The target is a MATH domain-containing protein from Brassicaceae.

Target sequence: MGNQMETHNTENVNDFIVDLSHVKLVNWIFKTHPETAVKVKLQNQQLRTTCMNLLVGIIQKLYHKPLHDLSESELSKVSEDLSDLTKVGFDLQWLSSKLGKVCLDRKNHHASEARIGEIEQQVKKLEVMRSDLKADLEEEKTKLKRL

Starting minibinder: MSEEDLTEADKAEARLLAFILMDEMEEAGYELDPDSENFDEMISEFVEESAEPDEYPEYVKRFIREYAERRKESR

The predicted pose of the binder on its target:
């Protein structure tokens, strides 16, 4: 039975009890991805709340920028949590697709950082070569003037 | 409506909505190009068609534009 003392504010959204700070996001989920919870058969309200809190946390991670700051362990945790939520009946293809995009963005960012490092090394080598050639040129000019 | 009423938690939620809307714009085929003549119109359309209207739509619109500008400058 529910708590008779009011210690915090919650709201019922589509038969999930959610904290008021998450209501807008949960409404967004159900309005834009109405399939998300259609097949969820959980009857226990505490378990339903726990699953929704986990889903909210995944969205906060996958949509927050910059995406390349997510660690490998965070991405692995998101993948595991998505799998677990799918097993209890959530239809989360839209988040699985988003996870794929995040992983690709992180890979591309990492590759670009590596390429930038390579180019910076090449520029540094060219700067040294340029400096050496300028010194050689001035030396030859000096030799000409001695004649 | 008013940024005076925004807590840091409200701002964090509004930024999350903004990121979600940017993804929706890109999935619809729109580039997030701040130099596009119709960019502000597209932002307004997506913010106004949001499934959960934000009490701070001007903050969300400004954040989207500013983010797109910063992203372009970093390229």
């Amino acid at each position: 039975m529910g708590n008779q003392m009011e210690t915090h504010n919650t709201e019922n959204v589509n038969d999930f009890i959610v904290d008021l700070s998450h209501v807008k996001l949960v409404n967004w989920i159900f309005k834009t991805h109405p399939e998300t919870a259609v097949k969820v058969k959980l009857q226990n309200q505490q378990l339903r709340t726990t699953c929704m809190n986990l889903l909210v946390g995944i969205i906060q991670k996958l949509y927050h920028k910059p995406l390349h700051d997510l660690s490998e362990s965070e991405l692995s945790k998101v993948s595991e949590d998505l799998s677990d939520l799918t097993k209890v009946g959530f239809d989360l293809q839209w988040l699985s697709s988003k996870l794929g995009k995040v992983c690709l963005d992180r890979k591309n960012h990492h590759a670009s950082e590596a390429r930038i490092g390579e180019i910076e090394q090449q520029v540094k080598k060219l700067e040294v070569m340029r400096s050496d050639l300028k010194a050689d040129l001035e030396e030859e000019k000096t030799k000409l003037k001695r004649l | 409506m008013s940024e005076e009423d925004l807590t840091e938690a409200d701002k964090a939620e509004a930024r999350l909505l903004a990121f979600i809307l940017m993804d929706e714009m890109e999935e619809a085929g729109y580039e997030l190009d701040p130099d596009s003549e119709n960019f502000d119109e597209m932002i307004s359309e997506f913010v106004e068609e949001s499934a959960e209207p934000d009490e701070y739509p001007e903050y969300v619109k400004r954040f989207i534009r500013e983010y797109a500008e910063r992203r372009k400058e970093s390229r």

All structures and binding effects below are inferred by computation, not observed in an experiment.

The first mutant combines Y56→F, P57→V and S74→A in binder helix 3, where none of the old residues holds a steady target contact. With these in place, predicted binding rises. F56 now rests against target K24, and binder E13 gains hydrogen bonds to the backbone of target K24 and L25, though binder E52 loses target N27. The phenyl ring may suit lysine's hydrocarbon stem, but no single mutation can claim the credit. This becomes the incumbent, the design that later mutants build on.

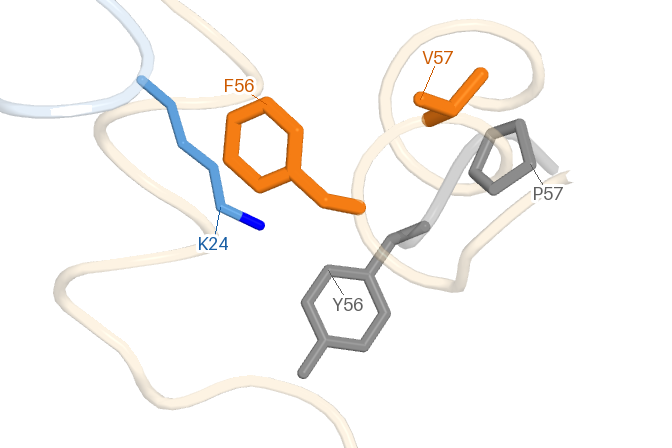
Y56→F and P57→V near target K24, with old side chains gray, new ones orange and target residues blue. Throughout, dashed lines are the polar contacts of just the one model drawn; the discussion ignores those that don't recur across predictions.

Next, E24→F replaces a helix 1 glutamate that only grazes target T32 and H33. Its effect on binding: probable impairment. The model finds no reliable placement for the binder, perhaps because a rigid ring fits poorly where a flexible, polar side chain sat.

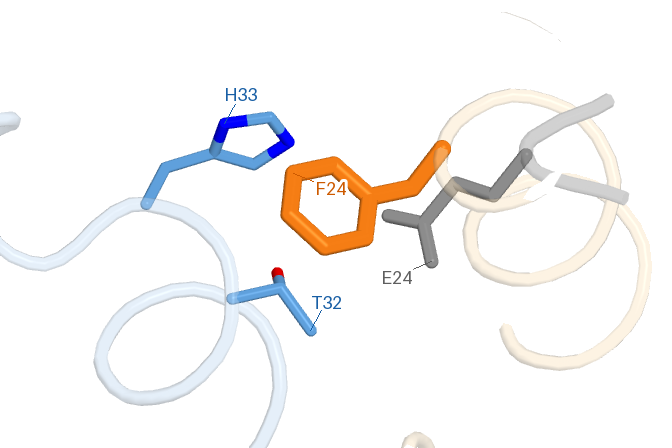
E24→F beside target T32 and H33.

D23→Y changes a helix 1 aspartate that lies against target Y63 and forms a salt bridge with target K98. This variant binds the target far worse, probably. No convincing complex emerges; the lost charge pair, the added bulk or both could be responsible.

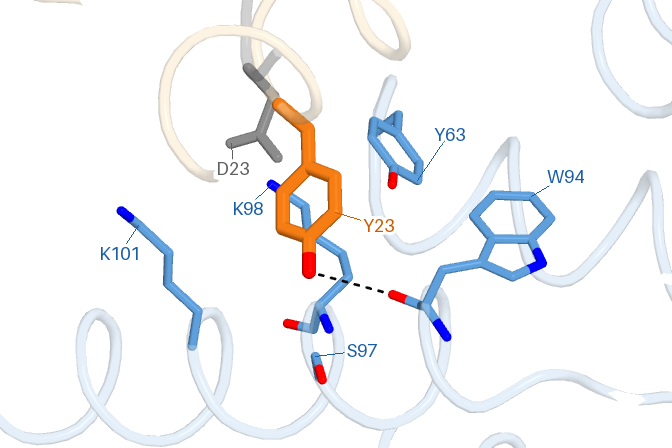
D23→Y with target Y63, W94, K98 and K101.

S50→V alters a helix 2 serine with no lasting target contact. It is a predicted gain for binding. The valine settles against target W28, suggesting that a small nonpolar group usefully covers the indole ring. The incumbent now includes V50.

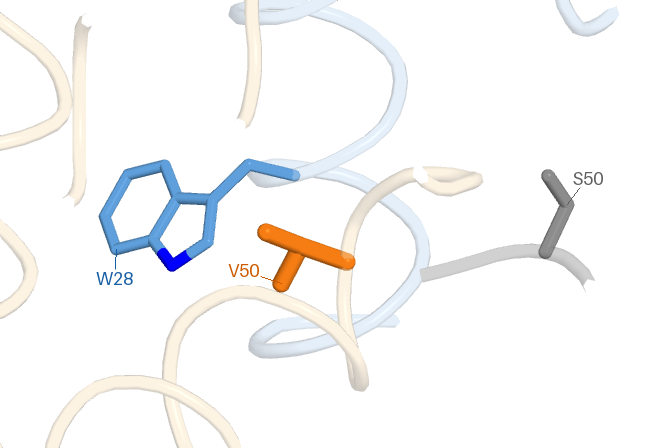
S50→V by target W28, with the old binder overlaid on the new pose.

E49→W in helix 2 comes with D54→W and F56→E in helix 3. Binder E49 has a backbone hydrogen bond with target K31, while D54 brushes target K24 and F56 leans on it. With all three in place, predicted binding falls. W49 contacts target K31 and T32, W54 meets target K24, and E56 pairs with that lysine's charge. However, binder E13 loses its hold on target H22 and K24, which may outweigh those additions.

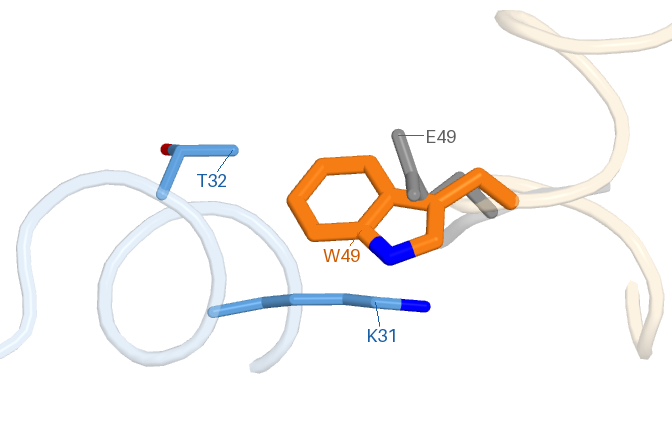
E49→W beside target K31 and T32.

D23→V, E24→V and D54→W go in together. Binder D23 engages target Y63 and K98, E24 currently hydrogen-bonds to target W28, and D54 skims target K24. The effect on binding: probable severe impairment. The bound arrangement becomes uncertain. Losing the K98 salt bridge is a suspect shared with D23→Y, though it is not isolated here.

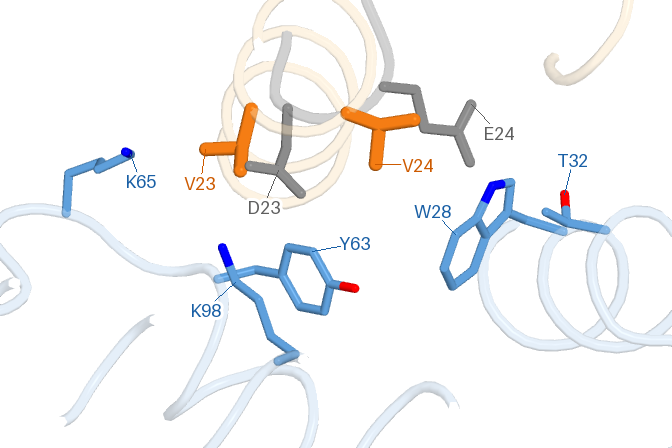
D23→V and E24→V overlaid on the earlier pose, near target W28, Y63 and K98.

A9→S, E13→I and E24→P all lie in helix 1. A9 grazes target S21, E13 hydrogen-bonds to the backbone of target K24 and L25, and E24 engages target W28. This variant probably binds much worse. It yields no dependable pose, plausibly because isoleucine's side chain cannot hydrogen-bond and proline tends to break helices.

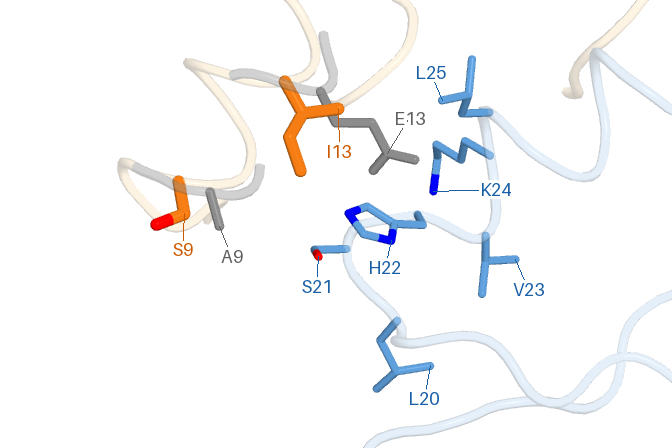
E13→I and A9→S overlaid on the earlier pose, along target L20 through L25.

The next mutant has D10→E in helix 1, P53→D in a loop and D54→E in helix 3. Only D54 has even a faint contact, with target K24. The set is a computed gain for binding and is carried forward. D53 now brushes that lysine, while E10 and E54 hold no steady contact. Charge attraction may help, but the contacts explain little.

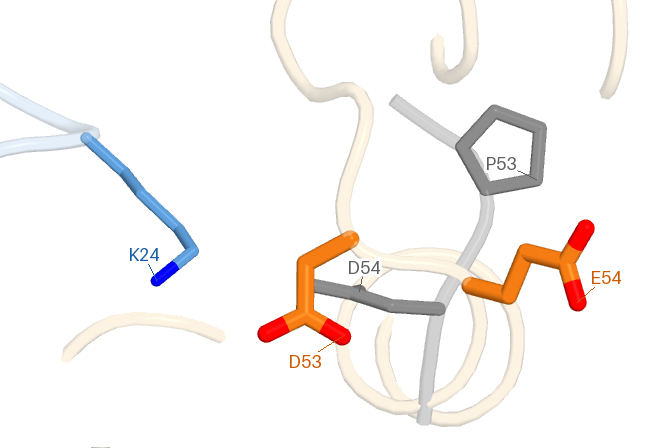
D54→E and P53→D near target K24.

F19→Y, E49→L and E55→D alter one residue in each helix. F19 lies against target K65, E49 has its backbone hydrogen bond with target K31, and E55 has no regular partner. With these in place, modelled binding falls. Y19 keeps the K65 contact, but L49 only skims K31, so the lost hydrogen bond is one possible cause.

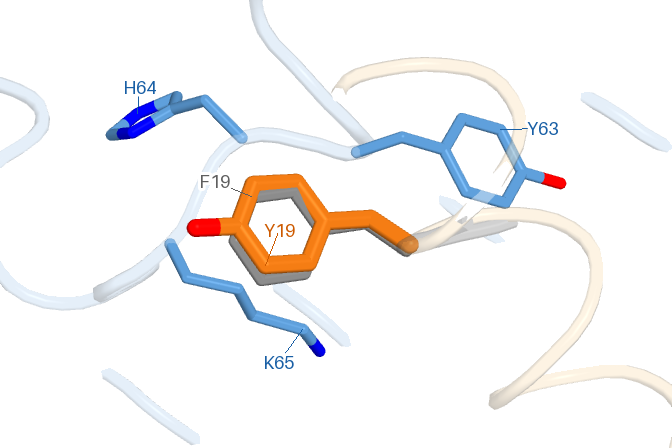
F19→Y with target Y63, H64 and K65.

R62→N changes a helix 3 residue that sits off the interface. The effect on binding: a probable wash. The asparagine does not engage the target either, and although binder A51 picks up target K24, the incumbent stays.

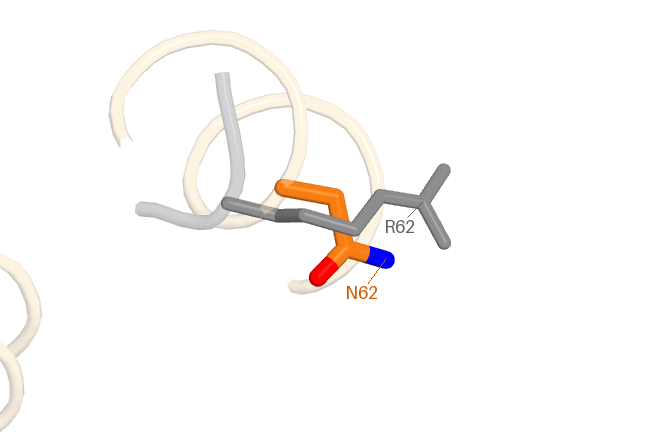
R62→N, with no target residue close enough to draw.

L16→E and L17→Q in helix 1 accompany Y67→H in helix 3. L16 nestles against target L25, Q60 and Y63, L17 against target K24, L25 and W28, and Y67 against target K65. The variant binds far worse, probably. The model cannot place it reliably, likely because polar side chains are costly to bury against this largely hydrophobic patch.

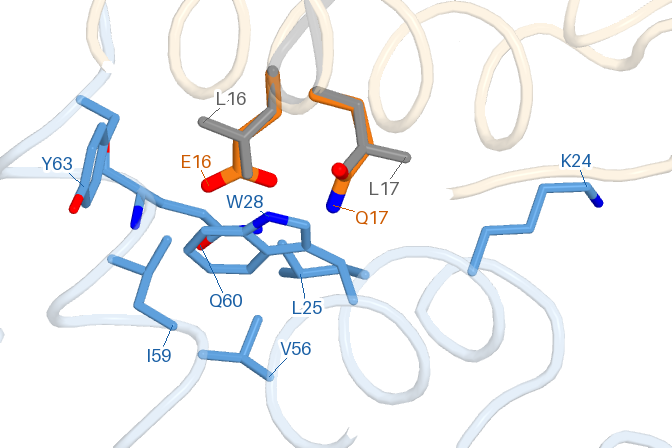
L16→E and L17→Q overlaid on the earlier pose, facing target L25, W28, Q60 and Y63.

E27→R reverses the charge of a helix 1 residue salt-bridged to target K101. It is a predicted loss for binding. The arginine sits near that same lysine, presumably replacing attraction with repulsion.

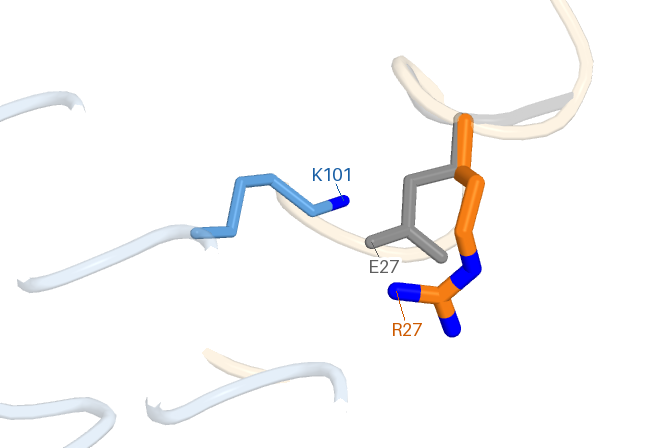
E27→R next to target K101.

A28→E adds an acid one position along helix 1, where alanine makes no steady target contact. With it in place, computed binding stays about level. Binder A51 again picks up target K24, but E28 finds no partner, suggesting that negative charge needs the right placement to help. The mutation is not kept.

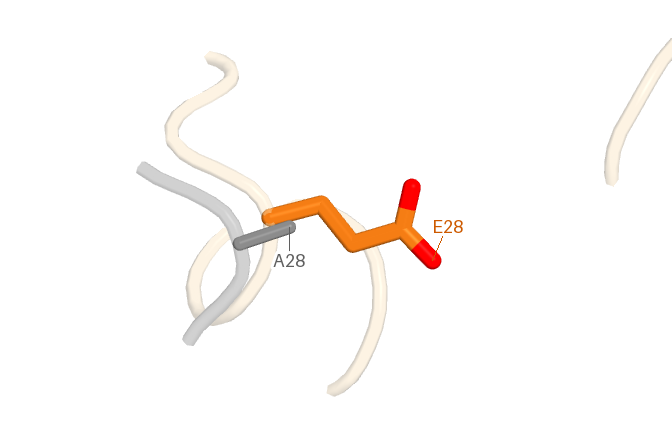
A28→E, with no target residue within drawing range.

V47→A in helix 2, A51→G in the following loop and E66→N in helix 3 come next. Only A51 reaches the target, lightly touching its K24. The effect on binding: probable large improvement. None of the new residues makes steady contact, but binder E48 gains a backbone hydrogen bond with target K31, and binder E49 hydrogen-bonds to target W28 and meets target T32. Meanwhile, binder L16 releases target Y63, and binder E24 releases target W28. The smaller side chains may let helix 2 settle differently. All three join the incumbent.

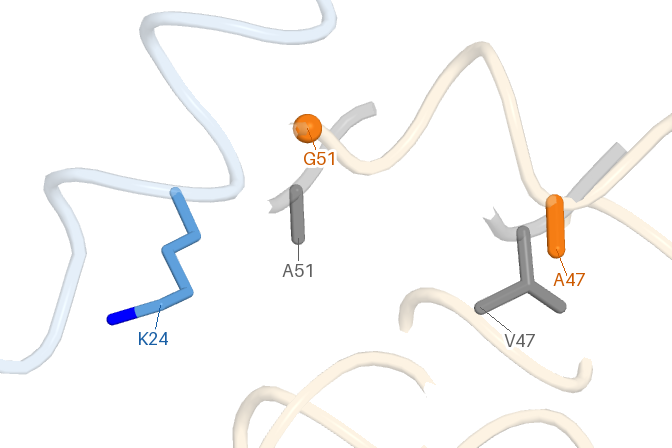
A51→G and V47→A, shown with target K24.

E13→D shortens the helix 1 glutamate that tucks against target S21, H22 and K24 and hydrogen-bonds to the backbone of target V23, K24 and L25. The variant binds the target worse, probably. Aspartate only grazes these residues. Since the charge is unchanged, reach seems to matter: glutamate can probably cap the exposed backbone NH groups at the start of this target helix.

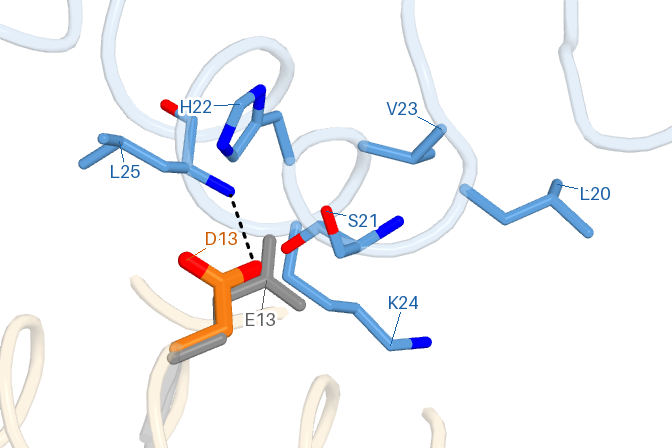
E13→D along target L20 through L25.

E13→R, E27→L and F56→H change that same glutamate, the salt-bridge partner of target K101, and the ring on target K24. The combination is a large predicted loss for binding. No trustworthy complex results. Arginine's side chain cannot accept those hydrogen bonds and leucine cannot form a salt bridge, so several losses may add up.

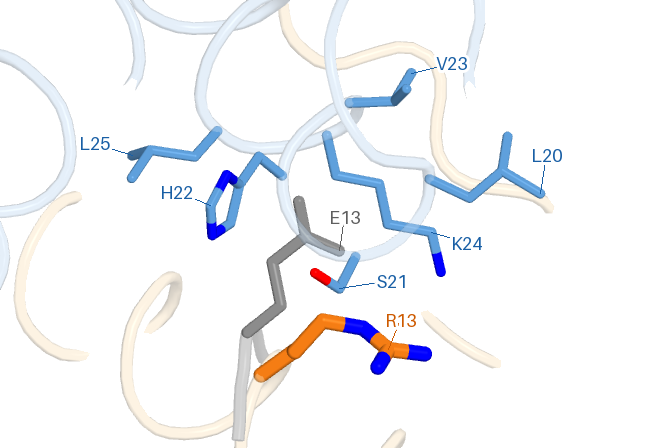
E13→R along target L20 through L25.

I20→Y enlarges a helix 1 residue seated against target W28 and Y63. With it in place, predicted binding falls sharply. Tyrosine keeps both contacts, adds target I29 and W94, and hydrogen-bonds to target H33. Yet binder E48 and E49 lose their links to target K31, W28 and T32. The bigger ring may enrich its own contacts at the cost of displacing helix 2.

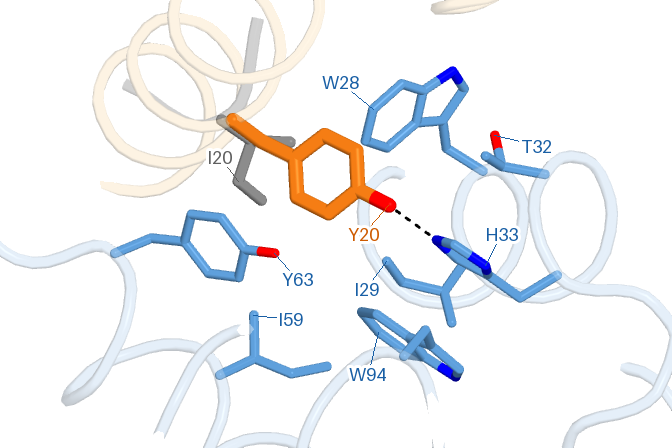
I20→Y among target W28, I29, H33, Y63 and W94.

L16→R and I20→D in helix 1 are combined with E49→R in helix 2. L16 touches target L25 and Q60, I20 target W28 and Y63, and E49 target W28 and T32. The effect on binding: probable severe impairment. The model settles on no clear pose, consistent with a penalty for burying charges against nonpolar surface.

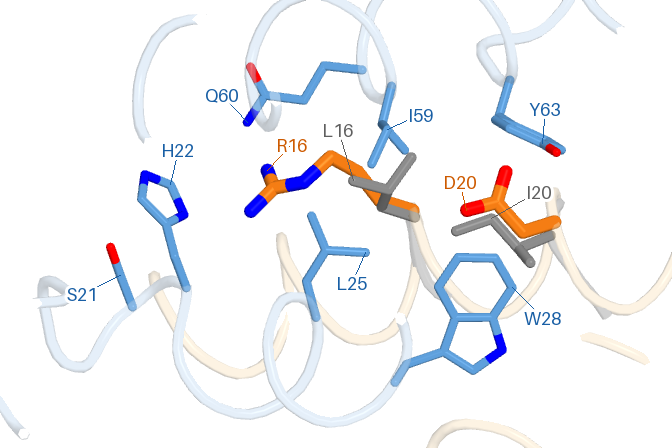
I20→D and L16→R overlaid on the earlier pose, near target L25, W28, Q60 and Y63.

The best design overall is the incumbent established by V47→A, A51→G and E66→N, which also carries D10→E, S50→V, P53→D, D54→E, Y56→F, P57→V and S74→A. Its interface is confidently modelled, and it is predicted to bind far better than the starting minibinder.

Final sequence: MSEEDLTEAEKAEARLLAFILMDEMEEAGYELDPDSENFDEMISEFAEEVGEDEEFVEYVKRFIRNYAERRKEAR

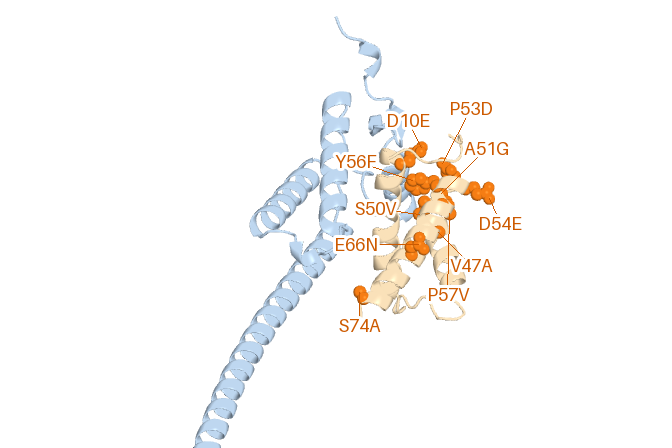
The final complex, with the target pale blue, the binder pale orange and side chains that differ from the start as orange spheres.

For this target, the predictions favor an interface carried by binder helix 1. Its center is aliphatic, with L16, L17 and I20 covering the patch around target L25, W28 and Y63, and F19 resting on target K65 nearby. Acids flank that center: a full-length glutamate at binder position 13 for the backbone of target V23 through L25, and binder D23 and E27 for target K98 and K101.

Beyond helix 1, the models favor valine at binder position 50 and a helix 2 placed so that E48 and E49 can hydrogen-bond with target K31 and W28. Small residues at binder positions 47 and 51 accompany that placement, while binder D53 and F56 offer target K24 a salt bridge and a ring, although these residues only appear in grouped mutations. The predictions argue against polar or charged residues in the hydrophobic center, a bulky ring at binder position 20 or 24, proline within helix 1, and shortening or removing its anchoring acids. They also favor judging a mutation by the whole interface, since new local contacts can come with losses elsewhere.